Designing a Helical Minibinder for a Bacterial CBS Domain-Containing Protein

The starting design was a 94-residue minibinder that laid its third and fourth helices against a bacterial CBS domain-containing protein.

Target sequence: MDVQEIMTPNPYCLNITDTIQHAAQEMKQHNIGVLPVCAGDTLAGIITDRDIVLGCVASGSLPGQCLVKEYMTANPFNVSPQTNIEEALQVMSREQIRRLCVIQNGHVVGMLSLGDLVQHLPNDSRISQALAQISEPVRGQLPVGVA

Starting binder sequence: PGRVLRLLERAARSRDPREAYRLRREAHAEFQRAEPRLSLRDRQAVQNIGYLLDAFERMVDENGGRPSREIEAAKYVIVKNQRIVYERNRDLFD

On binder helix 3, Arg41 rested against target Phe77, Ala45 against Asn75, Tyr51 against Asn105 and Gly106, Leu52 against Thr42 and Ala44, and Met59 against Ala39. Binder Gln44 and Asn48 hydrogen-bonded to the target backbone at Asn78 and Leu43, respectively. On helix 4, Ala73 met target Ile16 and Lys69, Tyr76 lay along Lys69, Val77 touched Met72, and Asn81 hydrogen-bonded to Asn75.

All structures and binding outcomes here were predicted from modelled interfaces, and none was measured. Each round made one or more swaps in the binder and compared the result with the parent, the best design up to that point.

Round 1. I84V left predicted binding essentially unchanged. Binder Ile84, on helix 4, had no consistent contact with the target, and the shorter valine only grazed target Asn75. Removing a carbon at this edge of the interface apparently mattered little, and the starting design remained the parent.

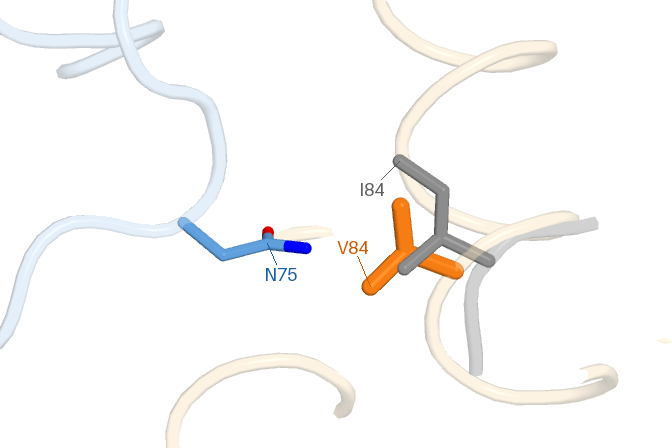
I84V near target Asn75, with the old side chain in gray, the new one in orange and target residues in blue. Dashes in these pictures mark polar contacts in a single prediction; a bond that most other predictions lack is treated as absent in the text.

Round 2. With R41M, the modelled interaction got weaker. Methionine lay against target Phe77 as arginine had, while on helix 4 binder Val77 reached target Ala44 and binder Lys80 reached Ala74. A flexible nonpolar chain is a reasonable partner for an aromatic ring, and these contacts did not explain the decline. The swap was not kept.

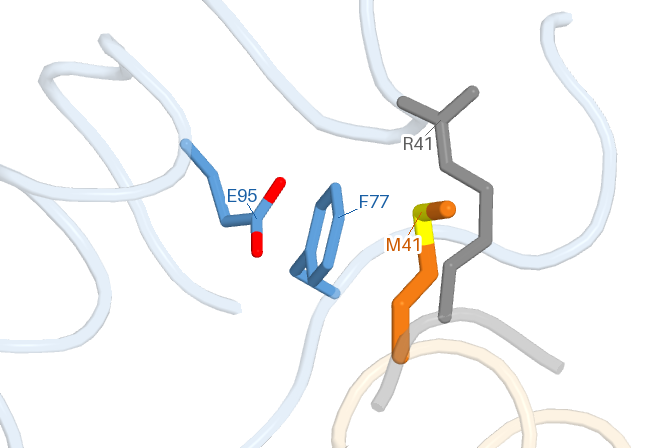
R41M with target Phe77 and Glu95.

Round 3. R41M/Q82M improved predicted binding. Met41 again sat against target Phe77, and binder Val77 again gained Ala44. Position 82, on helix 4, made no lasting target contact as either glutamine or methionine. Since R41M alone had done worse, adding Q82M made the difference, though it was never tried by itself. The effect may have been indirect, perhaps through the binder's own helix packing. The double variant became the parent.

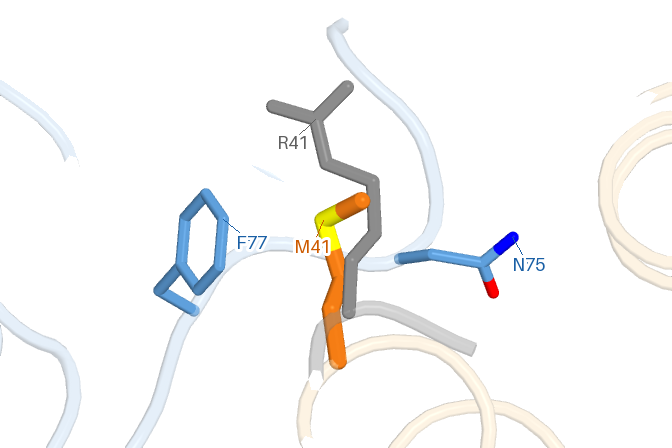
R41M with target Asn75 and Phe77.

Round 4. A55K/A74L was expected to reduce affinity sharply. Binder Ala55, on helix 3, had lightly touched target Ala39 and Thr42, and Ala74, on helix 4, had brushed Ile16. The variant could not be placed reliably on the target. Larger side chains may have crowded places where the surfaces already ran close, but either swap could have been responsible. Both were dropped.

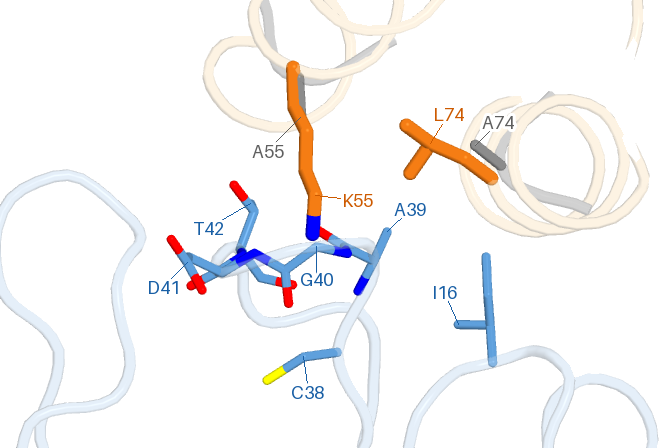
A55K/A74L laid onto the parent's pose, with target residues including Ile16, Ala39 and Thr42.

Round 5. Predicted binding fell steeply with Q44S/A73D. Binder Gln44 had leaned on target Asn78 and hydrogen-bonded to its backbone, while Ala73 had fitted against Ile16 and Lys69. No dependable binding arrangement emerged for the variant. Serine may have been too short to keep the bond, and aspartate would have put a charge beside nonpolar Ile16, even with a lysine nearby. The parent was retained.

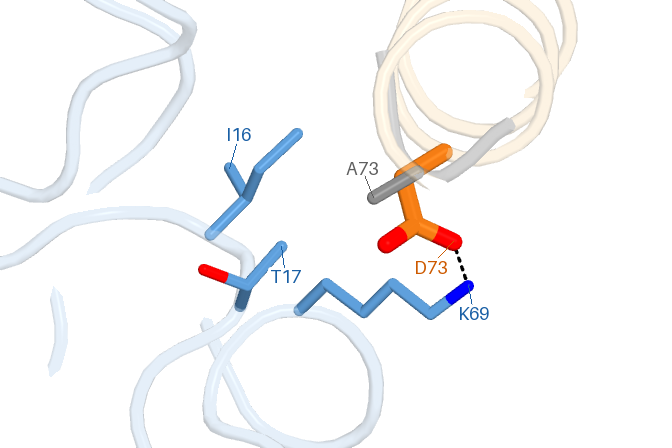
A73D with target Ile16, Thr17 and Lys69.

Round 6. Y51L/K80A made the modelled interaction much weaker. In the parent, binder Tyr51 covered target Asn105 and Gly106, and Lys80 hydrogen-bonded to the backbone of Met72. The variant's position on the target was uncertain. It had given up both a broad ring and a long hydrogen-bond donor, and either loss could have mattered. Neither swap was carried forward.

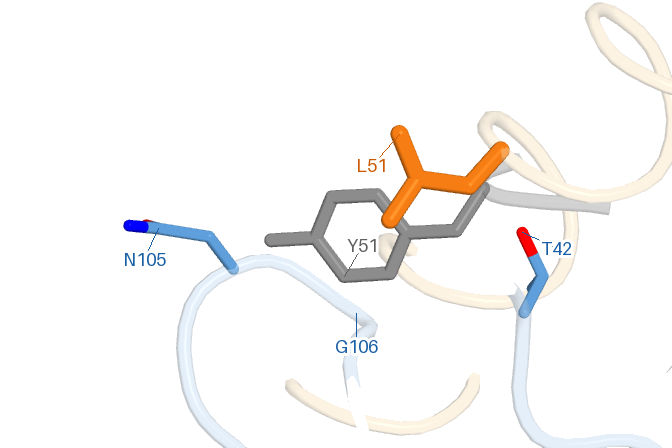
Y51L with target Thr42, Asn105 and Gly106.

Round 7. I84V, now on the R41M/Q82M parent, was expected to enhance affinity. Binder Ile84 had only skimmed target Ala74 and Asn75, whereas valine settled against Asn75. Nearby, binder Val77 gained target Lys69 and Lys80 came to rest on Met72. Binder Asn81 lost one hydrogen bond to Asn75 but gained one to the backbone of Ala44. The smaller side chain may have let helix 4 seat better in this background, although the same swap had been neutral in round 1. It was kept.

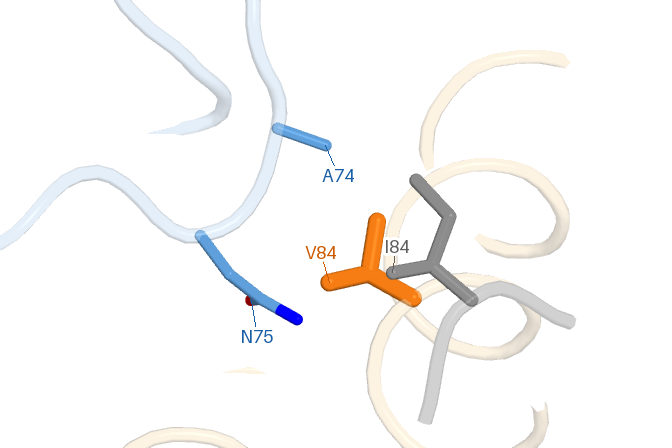
I84V with target Ala74 and Asn75.

Round 8. Y51N/N81H reduced predicted binding. Binder Asn51 kept target Gly106 but lost Asn105. His81 preserved most of the asparagine's contacts, including the hydrogen bond to the backbone of target Ala44, but not the one to the backbone of Asn75. Binder Lys80 gained a bond to the backbone of target Lys69 while leaving Met72, and binder Tyr76 and Val84 lost target Glu70 and Asn75, respectively. Less coverage at 51 and a poorer fit at 81 were both plausible causes. The parent stayed.

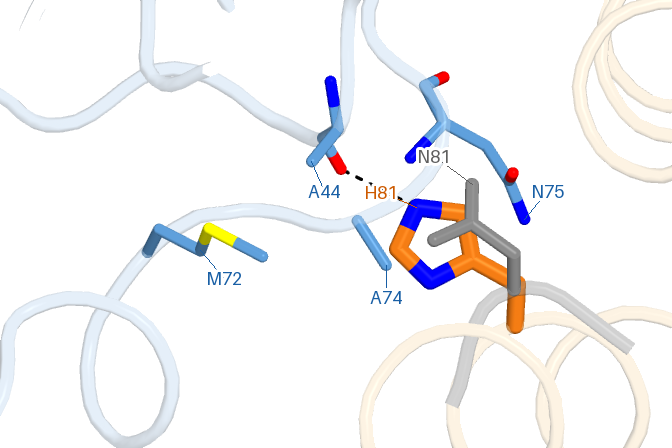
N81H with target Ala44, Met72, Ala74 and Asn75.

Round 9. For Y51A/N81W, the modelled interaction was far weaker. Binder Ala51 no longer reached target Asn105 or Gly106 and only brushed Thr42. Trp81 still lay against Ala74 and Asn75 but made none of the asparagine's hydrogen bonds. Binder Asn48 also lost its bond to target Leu43, Val77 lost Lys69, and Lys80 lost Met72. The changes at both positions were more drastic than in round 8, which fitted the larger drop without separating their effects. The pair was discarded.

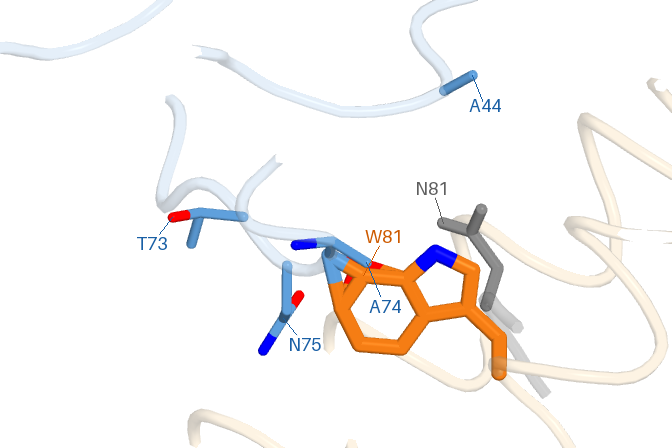
N81W with target Ala44, Thr73, Ala74 and Asn75.

Round 10. With A45K/Y76F, predicted binding was improved. Binder Ala45 had simply touched target Asn75. Lys45 lay along both Asn75 and Phe77, hydrogen-bonded to the Asn75 backbone, and made a bond to that residue through its own backbone. Phe76, lacking tyrosine's hydroxyl, kept target Lys69 but lost target Glu70. Elsewhere, binder Glu70 bonded to target Asn15, Lys80 bonded to the backbone of target Glu70, and Arg88 reached Phe77, while Asn48 lost its bond to Leu43. Lysine's long nonpolar stem and polar tip seemed to suit this loop, but neither swap was tested alone. Both entered the new parent.

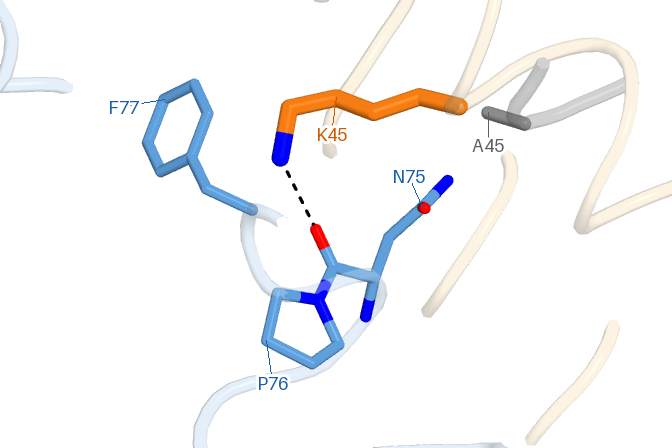
A45K with target Asn75, Pro76 and Phe77.

Round 11. E87D made no appreciable difference to predicted binding. Neither glutamate nor aspartate at this helix 4 position held a contact with the target. Shortening the side chain while keeping its charge presumably left the interface undisturbed, and Glu87 stayed.

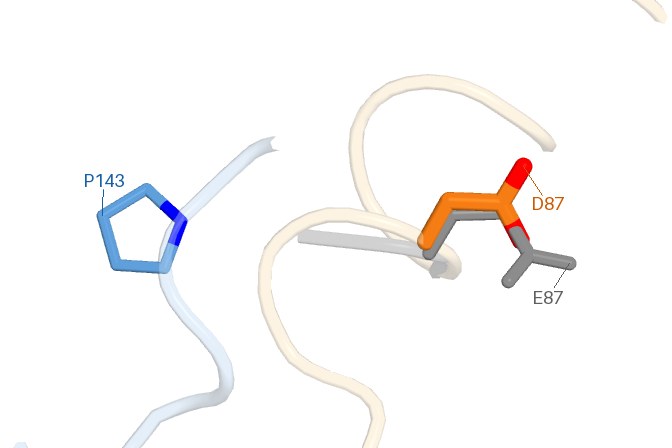
E87D with target Pro143.

Round 12. The modelled interaction weakened greatly with E70M. Binder Glu70, on helix 4, had hydrogen-bonded to target Asn15, and with methionine there the complex could not be modelled with confidence. Methionine has similar reach but no carboxylate to accept that bond. As a lone swap, it tied the loss to position 70 and suggested that polar character mattered there. Glutamate was retained.

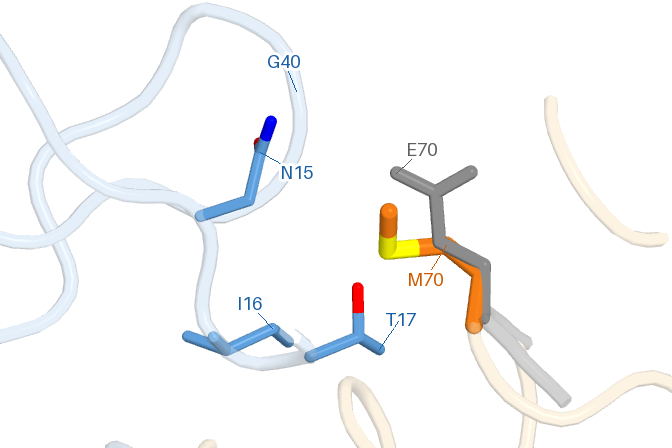
E70M with target Asn15, Ile16, Thr17 and Gly40.

Round 13. R58Y was expected to reduce affinity by a wide margin. Binder Arg58, on helix 3, had only glanced off target Thr42, and tyrosine found no steady partner. The binder shifted on the target: Lys45 lost the bond from its backbone to target Asn75, Glu70 lost Asn15, and Lys80 lost Met72. The arginine's charge or flexibility may have helped maintain the arrangement, though its faint contact did not explain so large an effect. The swap was rejected.

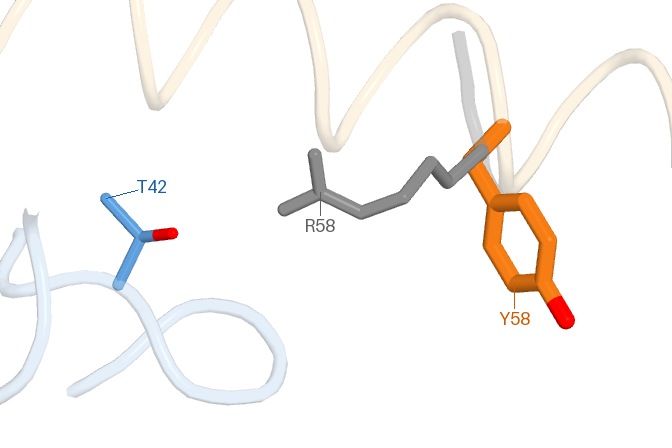
R58Y with target Thr42.

Round 14. Under E70L/K80E, predicted binding was greatly reduced. Binder Glu70 had bonded to target Asn15, while Lys80 had lain across Met72 and Ala74 and bonded to the backbone of target Glu70. No convincing complex was obtained. Leucine cannot make the first bond, and glutamate cannot normally donate to a backbone carbonyl as lysine does. Given round 12, the change at 70 might have been enough by itself. The parent was unchanged.

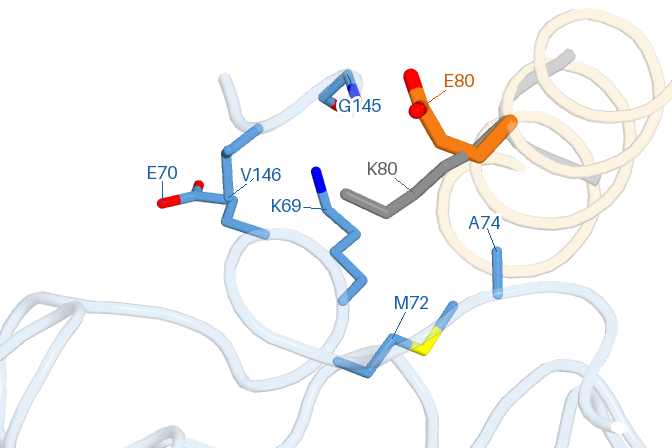
K80E laid onto the parent's pose, with target residues including Lys69, Glu70, Met72 and Ala74.

Round 15. M41L/M59Q led to a much weaker modelled interaction. These methionines lay toward opposite ends of binder helix 3, Met41 against target Phe77 and Val91, and Met59 against Ala39. The variant had no well-defined placement. Branched leucine may have fitted less well than a flexible chain, or glutamine may have been too polar for the alanine contact. Both methionines stayed.

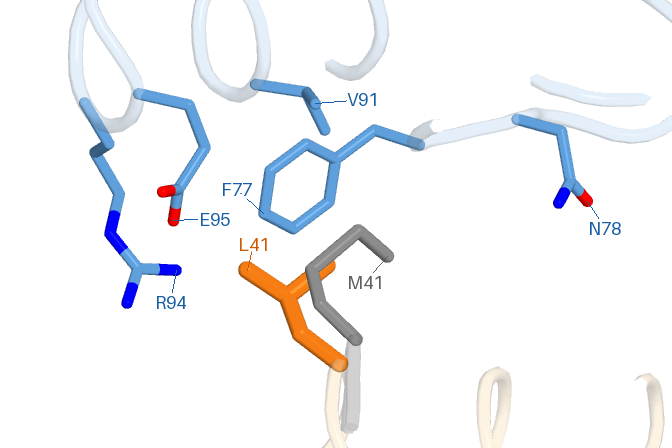
M41L with target residues including Phe77, Asn78 and Val91.

Round 16. A55R/V77Y cut predicted binding severely. Binder Ala55 had sat just within reach of target Ala39 and Thr42, and Val77 had nestled among Ile16, Ala44, Lys69 and Met72. The modelling gave no trustworthy arrangement for the variant. Tyrosine was probably too large for that mostly nonpolar hollow, and arginine, like lysine in round 4, brought length and charge to position 55. Neither was isolated, and neither was kept.

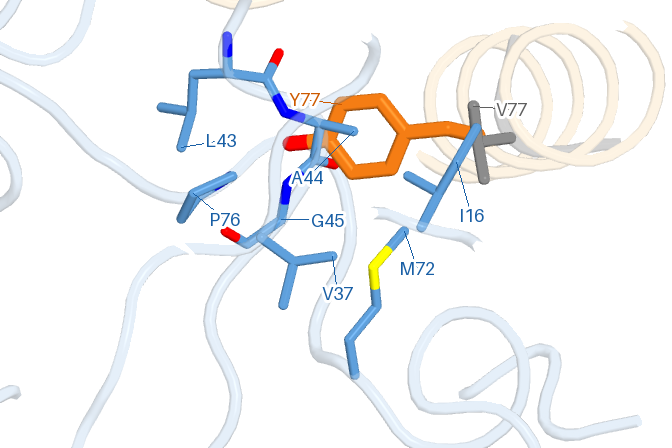
V77Y laid onto the parent's pose, with target residues including Ile16, Ala44 and Met72.

Round 17. A large loss of affinity was predicted for M59K/E87Q. Binder Met59 had rested on target Ala39, whereas Glu87 had no regular partner on the target. How the variant would sit was unresolved. A charge beside Ala39 seemed the likelier cause, consistent with the polar replacement in round 15. However, round 11 had preserved the negative charge at 87, so its removal here could also have contributed. The parent was kept.

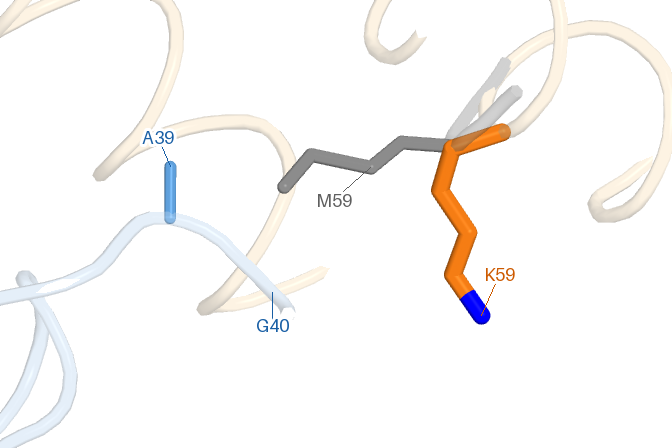
M59K with target Ala39 and Gly40.

The best design overall came from round 10 and carried R41M/A45K/Y76F/Q82M/I84V. Its predicted binding was far better than that of the starting design, and its interface was modelled with confidence.

Final binder sequence: PGRVLRLLERAARSRDPREAYRLRREAHAEFQRAEPRLSLMDRQKVQNIGYLLDAFERMVDENGGRPSREIEAAKFVIVKNMRVVYERNRDLFD

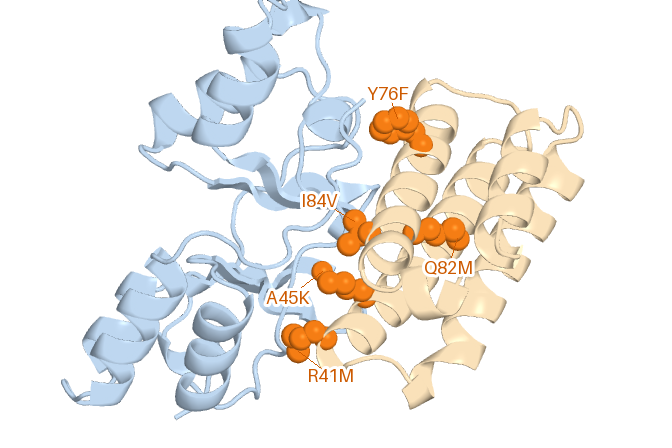
The final complex, with the target in pale blue, the binder in pale orange and side chains that differ from the start as orange spheres.

For this target, the predictions favored compact nonpolar side chains where the helices lay closest. Binder Ala73 and Val77 fitted the patch around target Ile16, Lys69 and Met72, with Phe76 alongside Lys69, and Val84 suited Ala74 and Asn75. On helix 3, Tyr51 covered target Asn105 and Gly106, Leu52 met Thr42 and Ala44, and Met59 met Ala39. Met41 faced target Phe77 and Val91, but was favored only together with Met82, which made no steady target contact.

The favored polar side chains were those able to hydrogen-bond to the target's loops and exposed backbone: binder Lys45 to target Asn75, Glu70 to Asn15, Lys80 to target Glu70, and the small amide of Asn81 to Ala44 and Asn75. The clearest changes to avoid, each seen alone, were methionine in place of binder Glu70 and tyrosine in place of Arg58. With less certainty, because the swaps came in pairs, the predictions also disfavored bulk or charge at binder positions 55, 73, 74 and 77, smaller residues at 44 and 51, polar ones at 59, rings at 81, and the loss of lysine at 80.